The target is ureidoglycolate hydrolase from Alphaproteobacteria.

Target sequence: MRASITTSGSRLARRSPAPGSNATPHPGRRAMREIAAQPLTPEAFAPFGDVVAEVTRTALPFNGRPGARAVLEVVAPPGPSEPGRHVVSLMERHLHSTQAFLPLDGEAYLVVVAPDAPDGGPDLAGLAAFVVPGDTGVQYRTAVWHVPMTMLGASGRLAMHVHKDGSDADCEFRDVSPVGIRLGAVPAPPLPSSPL

Starting minibinder sequence: MTLEDFKRVHEESEVLPALERKIAEEAEGFVYRLSEEEREEMERELRKYGFNRPQILAFAFYLQVHFYEKYGIELHPFS

Co-folded model of the target and the binder:
């Protein structure tokens, strides 16, 4: 546990306990877990939500709080934390709202989700990472653990649909032991008109 | 493409405001489910303004917000 400080003087001398022994790694110790991002499929994503690809079969948004209202915002998520790999250390969920993302600029993006653990947090053994093409959206069901979005191409924007009441009361966050998401080779077909 | 583009297209189209008036007049119990024909008409119109498929889907979510804010209507644009 990282000491929270009421009197922080000694805290400045204290190392984080994360691989905290300062880059003096022992072989076979502290290796960060990695998983590979996989192409999005409706079957693999089904435990977490719905693929948003055609108007006629898109699941309806859900709002579980009378005081919240649907909003549509445009966001521009950052790229991966490093070339070829994105490191995940924080997860979040919206307890009472669906959340949908639609790409606006044809760029692929990374979706990372986890099922519930018995203790109420994210089950990292089931952590799953998906490469989503720039012509496809996703909608998380309520209370699904996920990671903030990451763009995989050049900078791009996503439309985001969620229900808000002006507060953070619907948001839950959990720090997690870091997991590397291996991004691999080109995820999307090379379309001439795509700005990928 | 921005939210202002969605608003502009919604206002400048001859098709989309007419669809909005129909929905506002016909909604029962403040719920309205777009028919297949209405969805196709909306998609066809948006393509004239250069929208691609994911932008059309984003516009459908925009409409849900719009109808709730303006009329208190729960719009079901997808099914």
């Amino acid at each position: 546990m990282r000491a929270s400080i009421t009197t922080s003087g000694s805290r400045l001398a204290r190392r984080s306990p994360a691989p905290g022994s300062n880059a003096t790694p022992h072989p076979g110790r502290r290796a960060m877990r990695e998983i590979a991002a996989q192409p999005l499929t409706p079957e693999a994503f089904a435990p977490f939500g719905d693929v948003v690809a055609e108007v006629t079969r898109t699941a309806l948004p859900f709002n579980g709080r009378p005081g919240a209202r649907a909003v549509l915002e445009v966001v521009a998520p950052p790229g991966p934390s490093e070339p070829g790999r994105h490191v995940v250390s924080l997860m979040e969920r919206h307890l009472h709202s669906t959340q949908a993302f639609l790409p606006l600029d044809g760029e692929a993006y990374l979706v990372v989700v986890a099922p519930d653990a018995p203790d109420g947090g994210p089950d990292l053994a089931g952590l799953a990472a998906f490469v989503v093409p720039g012509d496809t959206g996703v909608q998380y069901r309520t209370a699904v653990w996920h990671v903030p979005m990451t763009m995989l191409g050049a900078s791009g924007r996503l439309a985001m649909h969620v229900h808000k009441d002006g507060s953070d009361a619907d948001c839950e966050f959990r720090d997690v032991s870091p997991v590397g998401i291996r991004l691999g080779a080109v995820p999307a077909p090379p379309l001439p008109s795509s700005p990928l | 493409m921005t939210l202002e583009d969605f608003k502009r297209v919604h206002e400048e189209s001859e098709v989309l405001p007419a669809l909005e008036r129909k929905i506002a007049e016909e909604a029962e119990g403040f719920v309205y489910r777009l028919s297949e024909e209405e969805r196709e008409e909306m998609e066809r119109e948006l393509r004239k303004y250069g929208f691609n498929r994911p932008q059309i889907l984003a516009f459908a979510f925009y409409l849900q917000v719009h109808f709730y804010e303006k009329y208190g209507i729960e719009l079901h644009p997808f099914s």

All structures and binding effects described here are predicted by computation, and none has been measured.

Is the variant with binder mutations L3F and E43L predicted to bind the target worse than the starting design?

Yes, worse. Binder L3, in helix 1, rests against target L72 and V74, while the bulkier phenylalanine keeps only L72. In helix 3, position 43 trades target V55 for L196. The binder shifts, and its R53 gains a salt bridge to target E54 but loses a hydrogen bond to the backbone of target A53. Either mutation could be responsible. The starting design remains the parent sequence, on which the next trial builds.

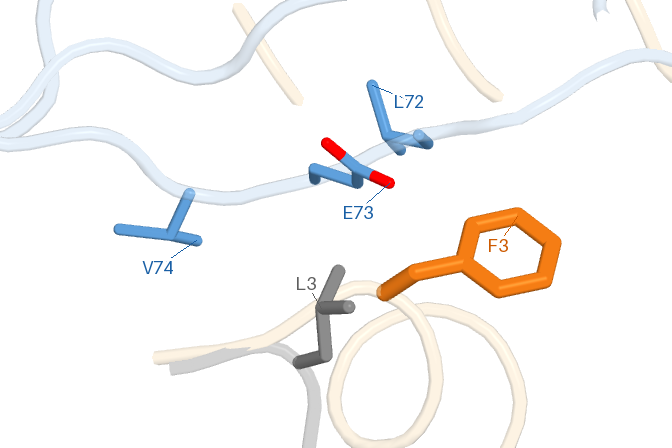
L3F beside target L72, E73 and V74, with the old side chain gray, the new one orange and the target residues blue. The close-ups each come from a single predicted structure, whose polar contacts are dashed; a bond that most other predictions lack is treated as absent in the text.

Do Q64V and F78V give this binder better predicted affinity than the parent sequence has?

No, far poorer affinity. In the parent sequence, Q64 in helix 4 hydrogen-bonds to target H161, and the loop residue F78 lies against target V55 and T58. The variant cannot be placed reliably on the target. Valine has neither a hydrogen-bonding side chain nor the reach of phenylalanine, so both interactions may suffer. Neither mutation is kept.

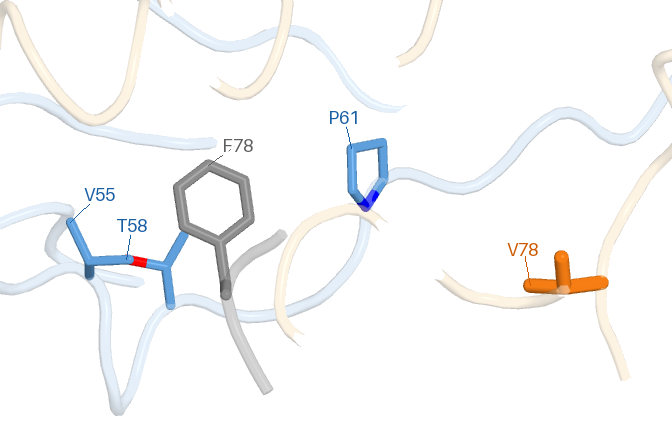
F78V near target V55, T58 and P61, with the variant laid onto the earlier design's pose.

Would the binder be expected to bind better or worse after P54A and Y62L?

Worse, apparently. Both positions are in helix 4. Binder P54 sits against target P103 and D135, whereas alanine only grazes that region. Leucine at 62 meets target L72 more fully than tyrosine does, but the binder moves, and its R39 and L57 both lose target V55. The proline ring may help seat the helix, although this trial cannot separate the two mutations. The parent sequence stays.

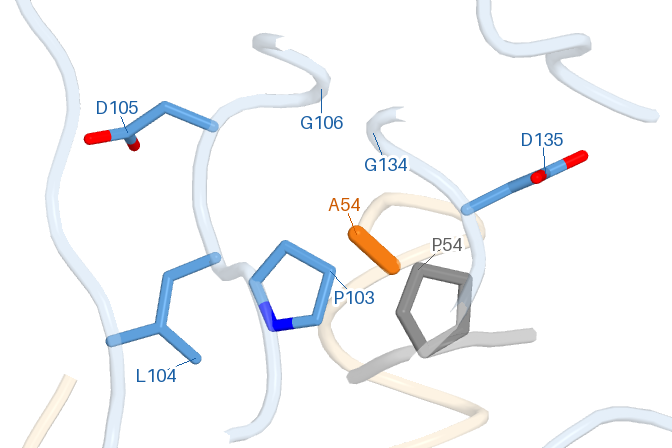
P54A among target P103, G106, G134 and D135.

Is predicted binding lost with A58R and F78Y?

Yes, it declines sharply, and the pair is dropped. The methyl group of binder A58, in helix 4, touches target L102, a hydrophobic spot that may have no room for a long, charged arginine. Tyrosine adds a hydroxyl to the ring that contacts target V55 and T58. No dependable bound structure emerges, so crowding is only a plausible explanation.

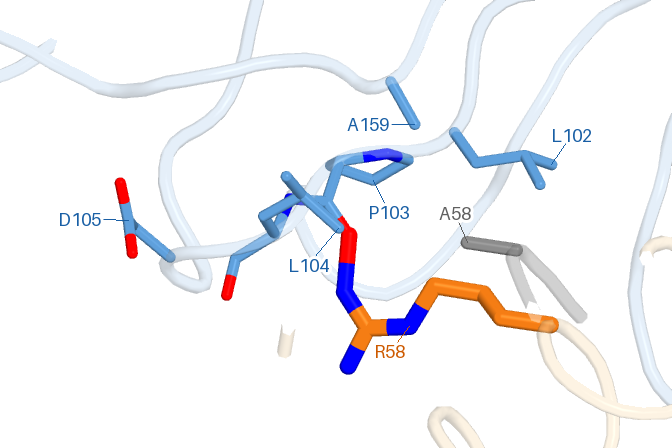
A58R with target L102, P103, L104, D105 and A159.

What do F61W and E69N do to the computed strength of the complex?

Nothing notable. Binder F61, in helix 4, nestles among target P61, A100, L102 and H161. Tryptophan keeps the last three and exchanges P61 for L72 and F101, which suggests that the site tolerates a larger aromatic ring. Binder E69 has no lasting contact, and asparagine merely brushes target R69. Hydrogen bonds from binder M1 and R53 disappear, perhaps offsetting any gain. The parent sequence is unchanged.

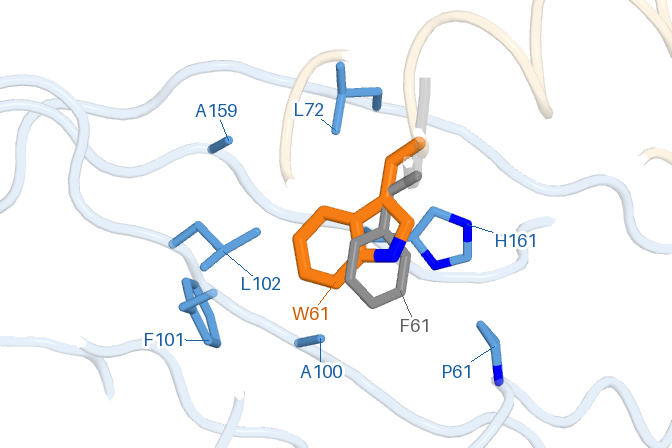
F61W surrounded by target P61, L72, A100, F101, L102 and H161.

Is the variant carrying A58E and H76F expected to bind the target worse?

Yes, far worse, so it is set aside. Glutamate puts a charge where binder A58 meets target L102, while H76, in a binder strand, only skims target L60 before the change. The variant's placement is too uncertain to give new contacts. Poor results with both charges at 58 hint at a need for something small and nonpolar, though each comes with a second mutation.

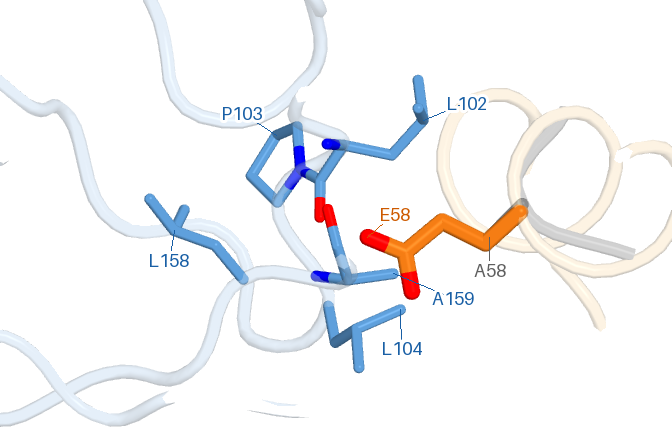
A58E near target L102, P103 and L104, with the variant superimposed on the earlier design's pose.

Do E69R and F78E improve on the modelled affinity of the parent sequence?

No, affinity is much poorer. Arginine at binder position 69, previously free of steady contacts, brings a positive charge close to the target's own R69. Glutamate at 78 gives up the ring's packing against target V55 and T58 for a faint touch on T56. Repulsion and lost packing may both contribute, and neither mutation is carried forward.

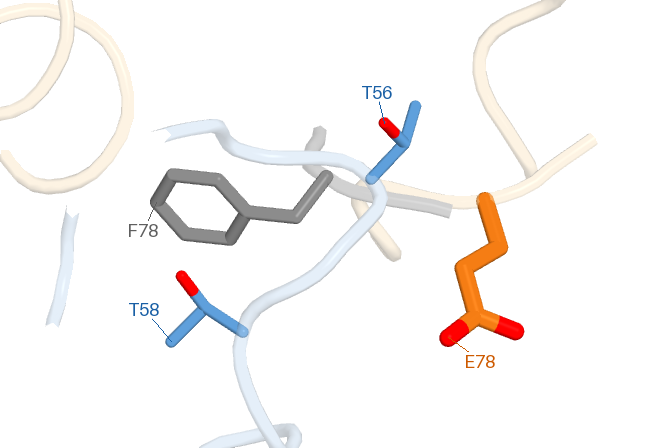
F78E beside target T56 and T58, with the old binder laid onto the new pose.

Would predicted binding be better or worse after Y62I and Y68D?

Much worse. Isoleucine at 62 makes firmer contact with target L72, but aspartate at 68, farther along helix 4, loses the tyrosine's contact with target R69. Despite its opposite charge, it forms no steady interaction there, perhaps because it is too short. Binder F6 also loses target L72, and binder L57 loses target V55 and L102. The parent sequence stands.

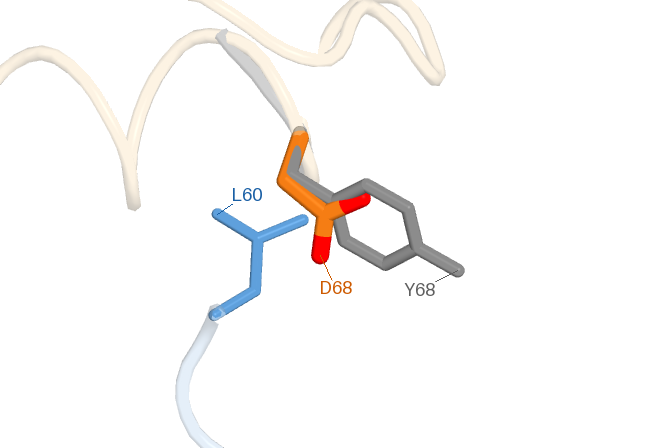
Y68D and target L60, with the old binder overlaid on the new pose.

Is binding expected to be lost with F61V and Q64S?

Yes, it falls steeply, and both mutations are discarded. They shorten two side chains a turn apart on helix 4. Valine probably cannot fill the space of binder F61 among target P61, A100 and L102, and serine may not reach target H161 as glutamine does. These are inferences from the old contacts, since the variant has no convincing docked arrangement.

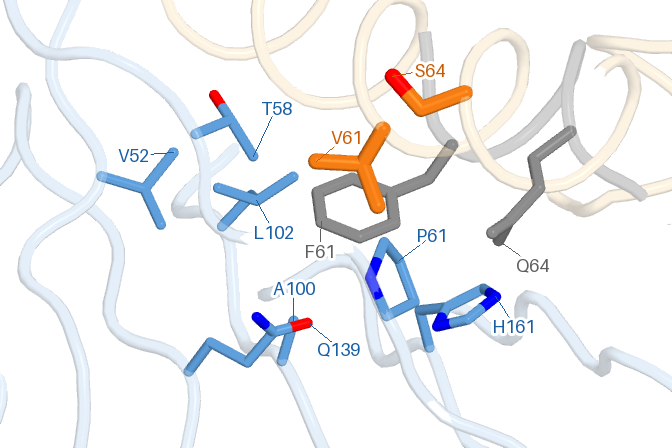
F61V and Q64S with target P61, A100, L102 and H161.

What do F6Y and P77D do to the predicted strength of the complex?

They weaken it greatly. Binder F6, in helix 1, leans on target L72, and the loop residue P77 lightly touches target V55. Both mutations add polarity beside hydrophobic residues, and removing proline may also loosen the loop. Without a trustworthy model of the new complex, the cause stays open. Neither is retained.

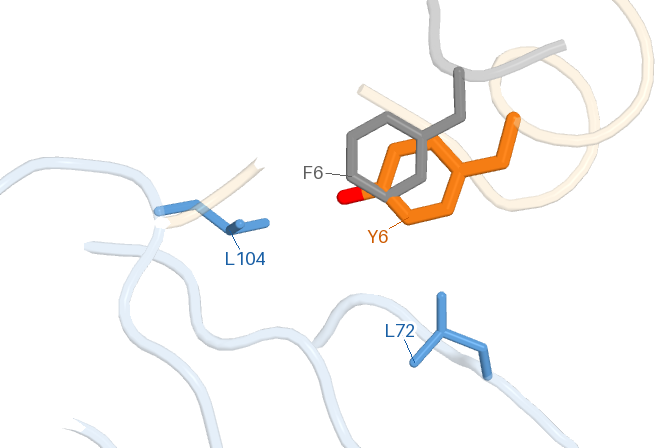
F6Y next to target L72 and L104.

Is the R39K and F78G variant predicted to bind the target worse?

Yes, worse, so the parent sequence holds. Lysine at 39, in helix 3, preserves the arginine's contact with target V55 and adds T56. Glycine at 78 loses target V55 and T58 and hardly reaches T56, while binder Y68 comes away from target R69. The missing ring and a more flexible loop could explain the decline, but F78G is not tested alone.

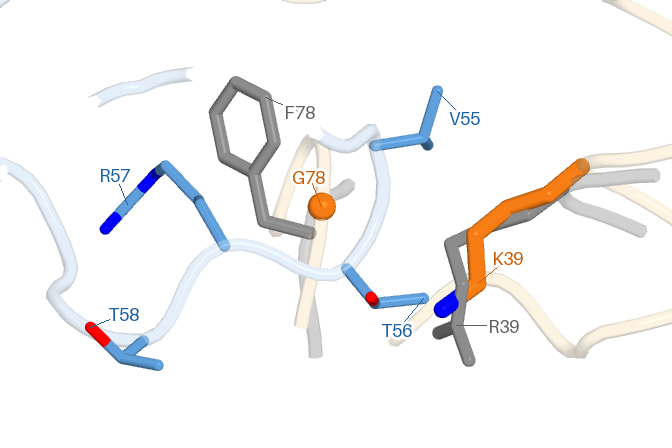
F78G and R39K alongside target V55, T56, R57 and T58.

Do F67M and Y68W give this binder better computed affinity than the parent sequence has?

Yes, far better affinity, and this variant becomes the parent sequence. In helix 4, position 67 has no steady target contact before or after, and tryptophan at 68 lies against target R69 just as tyrosine does. A broader ring may cover the arginine better, but the contacts alone do not explain the gain: binder M1 and R53 lose hydrogen bonds, and binder F61 loses target A100. The credit belongs to the pair.

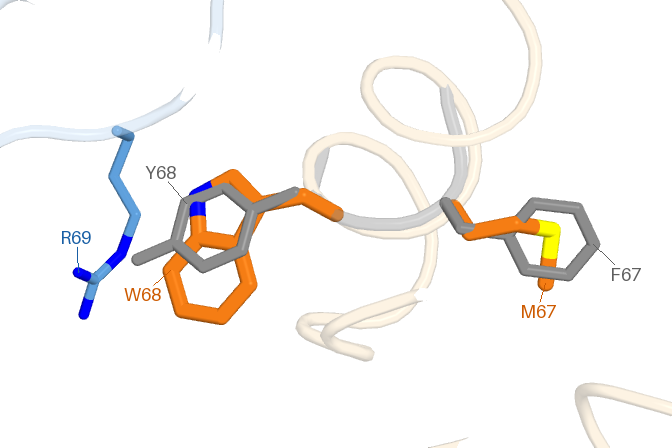
Y68W and F67M with target R69, the old binder laid onto the new pose.

Would the binder be predicted to bind better or worse after L3F and N52R?

Far worse, and neither is adopted. In the current parent sequence, L3 contacts target V74, and phenylalanine extends this to L72 and E73. Binder F61 also picks up target L72. In the loop before helix 4, N52 grazes target S193, while arginine finds no steady partner. The contacts do not account for the drop, showing that added packing need not improve a design.

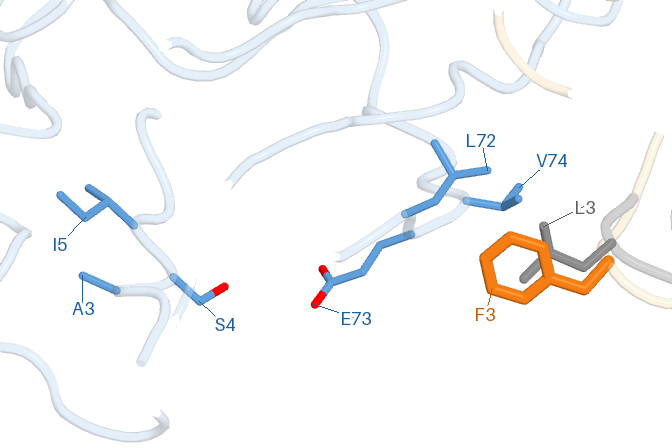
L3F with target A3, S4, I5, L72, E73 and V74.

Is modelled binding lost with R53F and L57V?

No, it is gained, and both mutations join the parent sequence. At the start of helix 4, binder R53 rests on target A53. Phenylalanine spreads across target V52, A53, E54 and R57, with a backbone hydrogen bond to E54. Valine at 57 keeps target V52 and L102 and swaps V55 for A59. Binder E43 gains a salt bridge to target R57, though binder R47 brings a like charge near it. The larger ring and smaller neighbour may fit this surface better together.

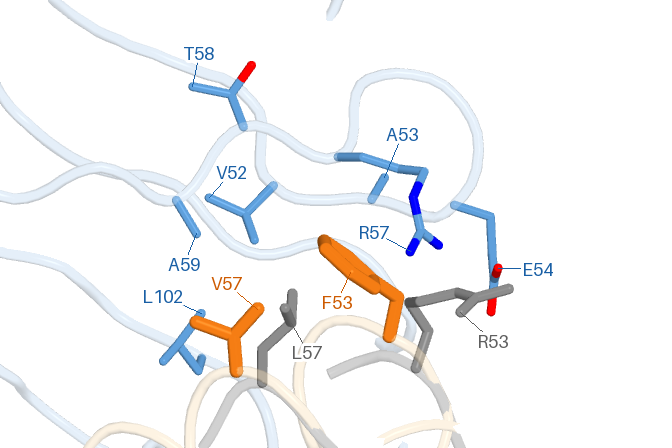
R53F and L57V against target V52, A53, E54, R57, A59 and L102.

What do P54T and V65F do to the expected strength of the complex?

Nothing notable. Threonine at 54 retains the proline's contacts with target L102 and T136, loses D135, and both touches P103 and hydrogen-bonds to its backbone. Farther along helix 4, phenylalanine at 65 keeps target V71 but loses A70. Gains and losses may roughly cancel, and the parent sequence stays as it is.

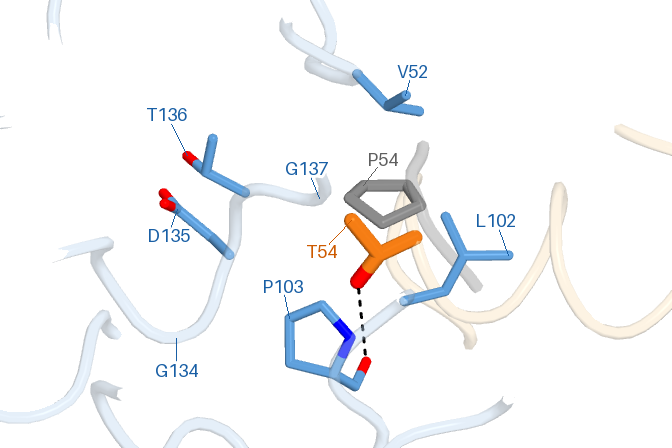
P54T near target L102, P103, D135 and T136.

Which design ranks best overall?

It is the starting design with R53F, L57V, F67M and Y68W. It is predicted to bind far better than the start, and its interface is modelled with confidence.

Final sequence: MTLEDFKRVHEESEVLPALERKIAEEAEGFVYRLSEEEREEMERELRKYGFNFPQIVAFAFYLQVHMWEKYGIELHPFS

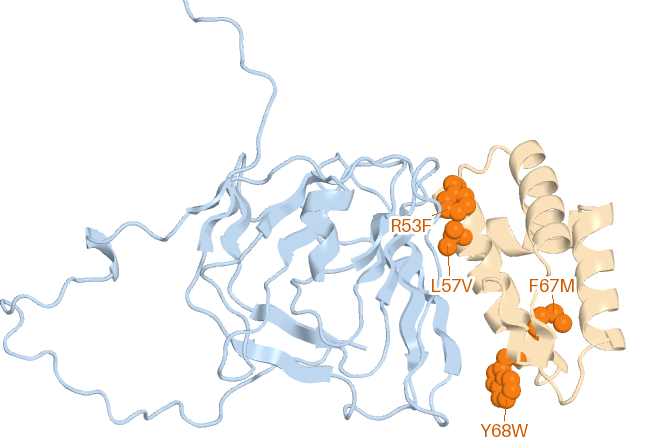
The whole final complex, with the target pale blue, the binder pale orange and the side chains that differ from the start as orange spheres.

What does this target want from a binder?

The predictions favor a largely hydrophobic face on helix 4. Binder P54, V57, A58 and F61 gather around target L102, flanked by aromatic rings: F53 across target V52 to E54, and W68 on target R69. A small nonpolar residue seems to suit 58, while 61 appears to accept phenylalanine or tryptophan. Binder V65 covers target A70 and V71, and beyond this helix, binder L3, F6 and F78 meet target V74, L72 and A59, respectively.

Polar side chains have specific partners. Binder Q55 hydrogen-bonds to the backbone of target L104, and binder Q64 to target H161. Binder E43 and R47 form salt bridges with target R57 and E54, respectively.

Because the mutations come in pairs, warnings about single positions are tentative. The predictions favor avoiding charge at binder position 58, shorter side chains at 61 and 64, aspartate at 68, and positive charge near target R69. They also favor keeping binder L3 and F78, since every variant that replaces either ranks lower.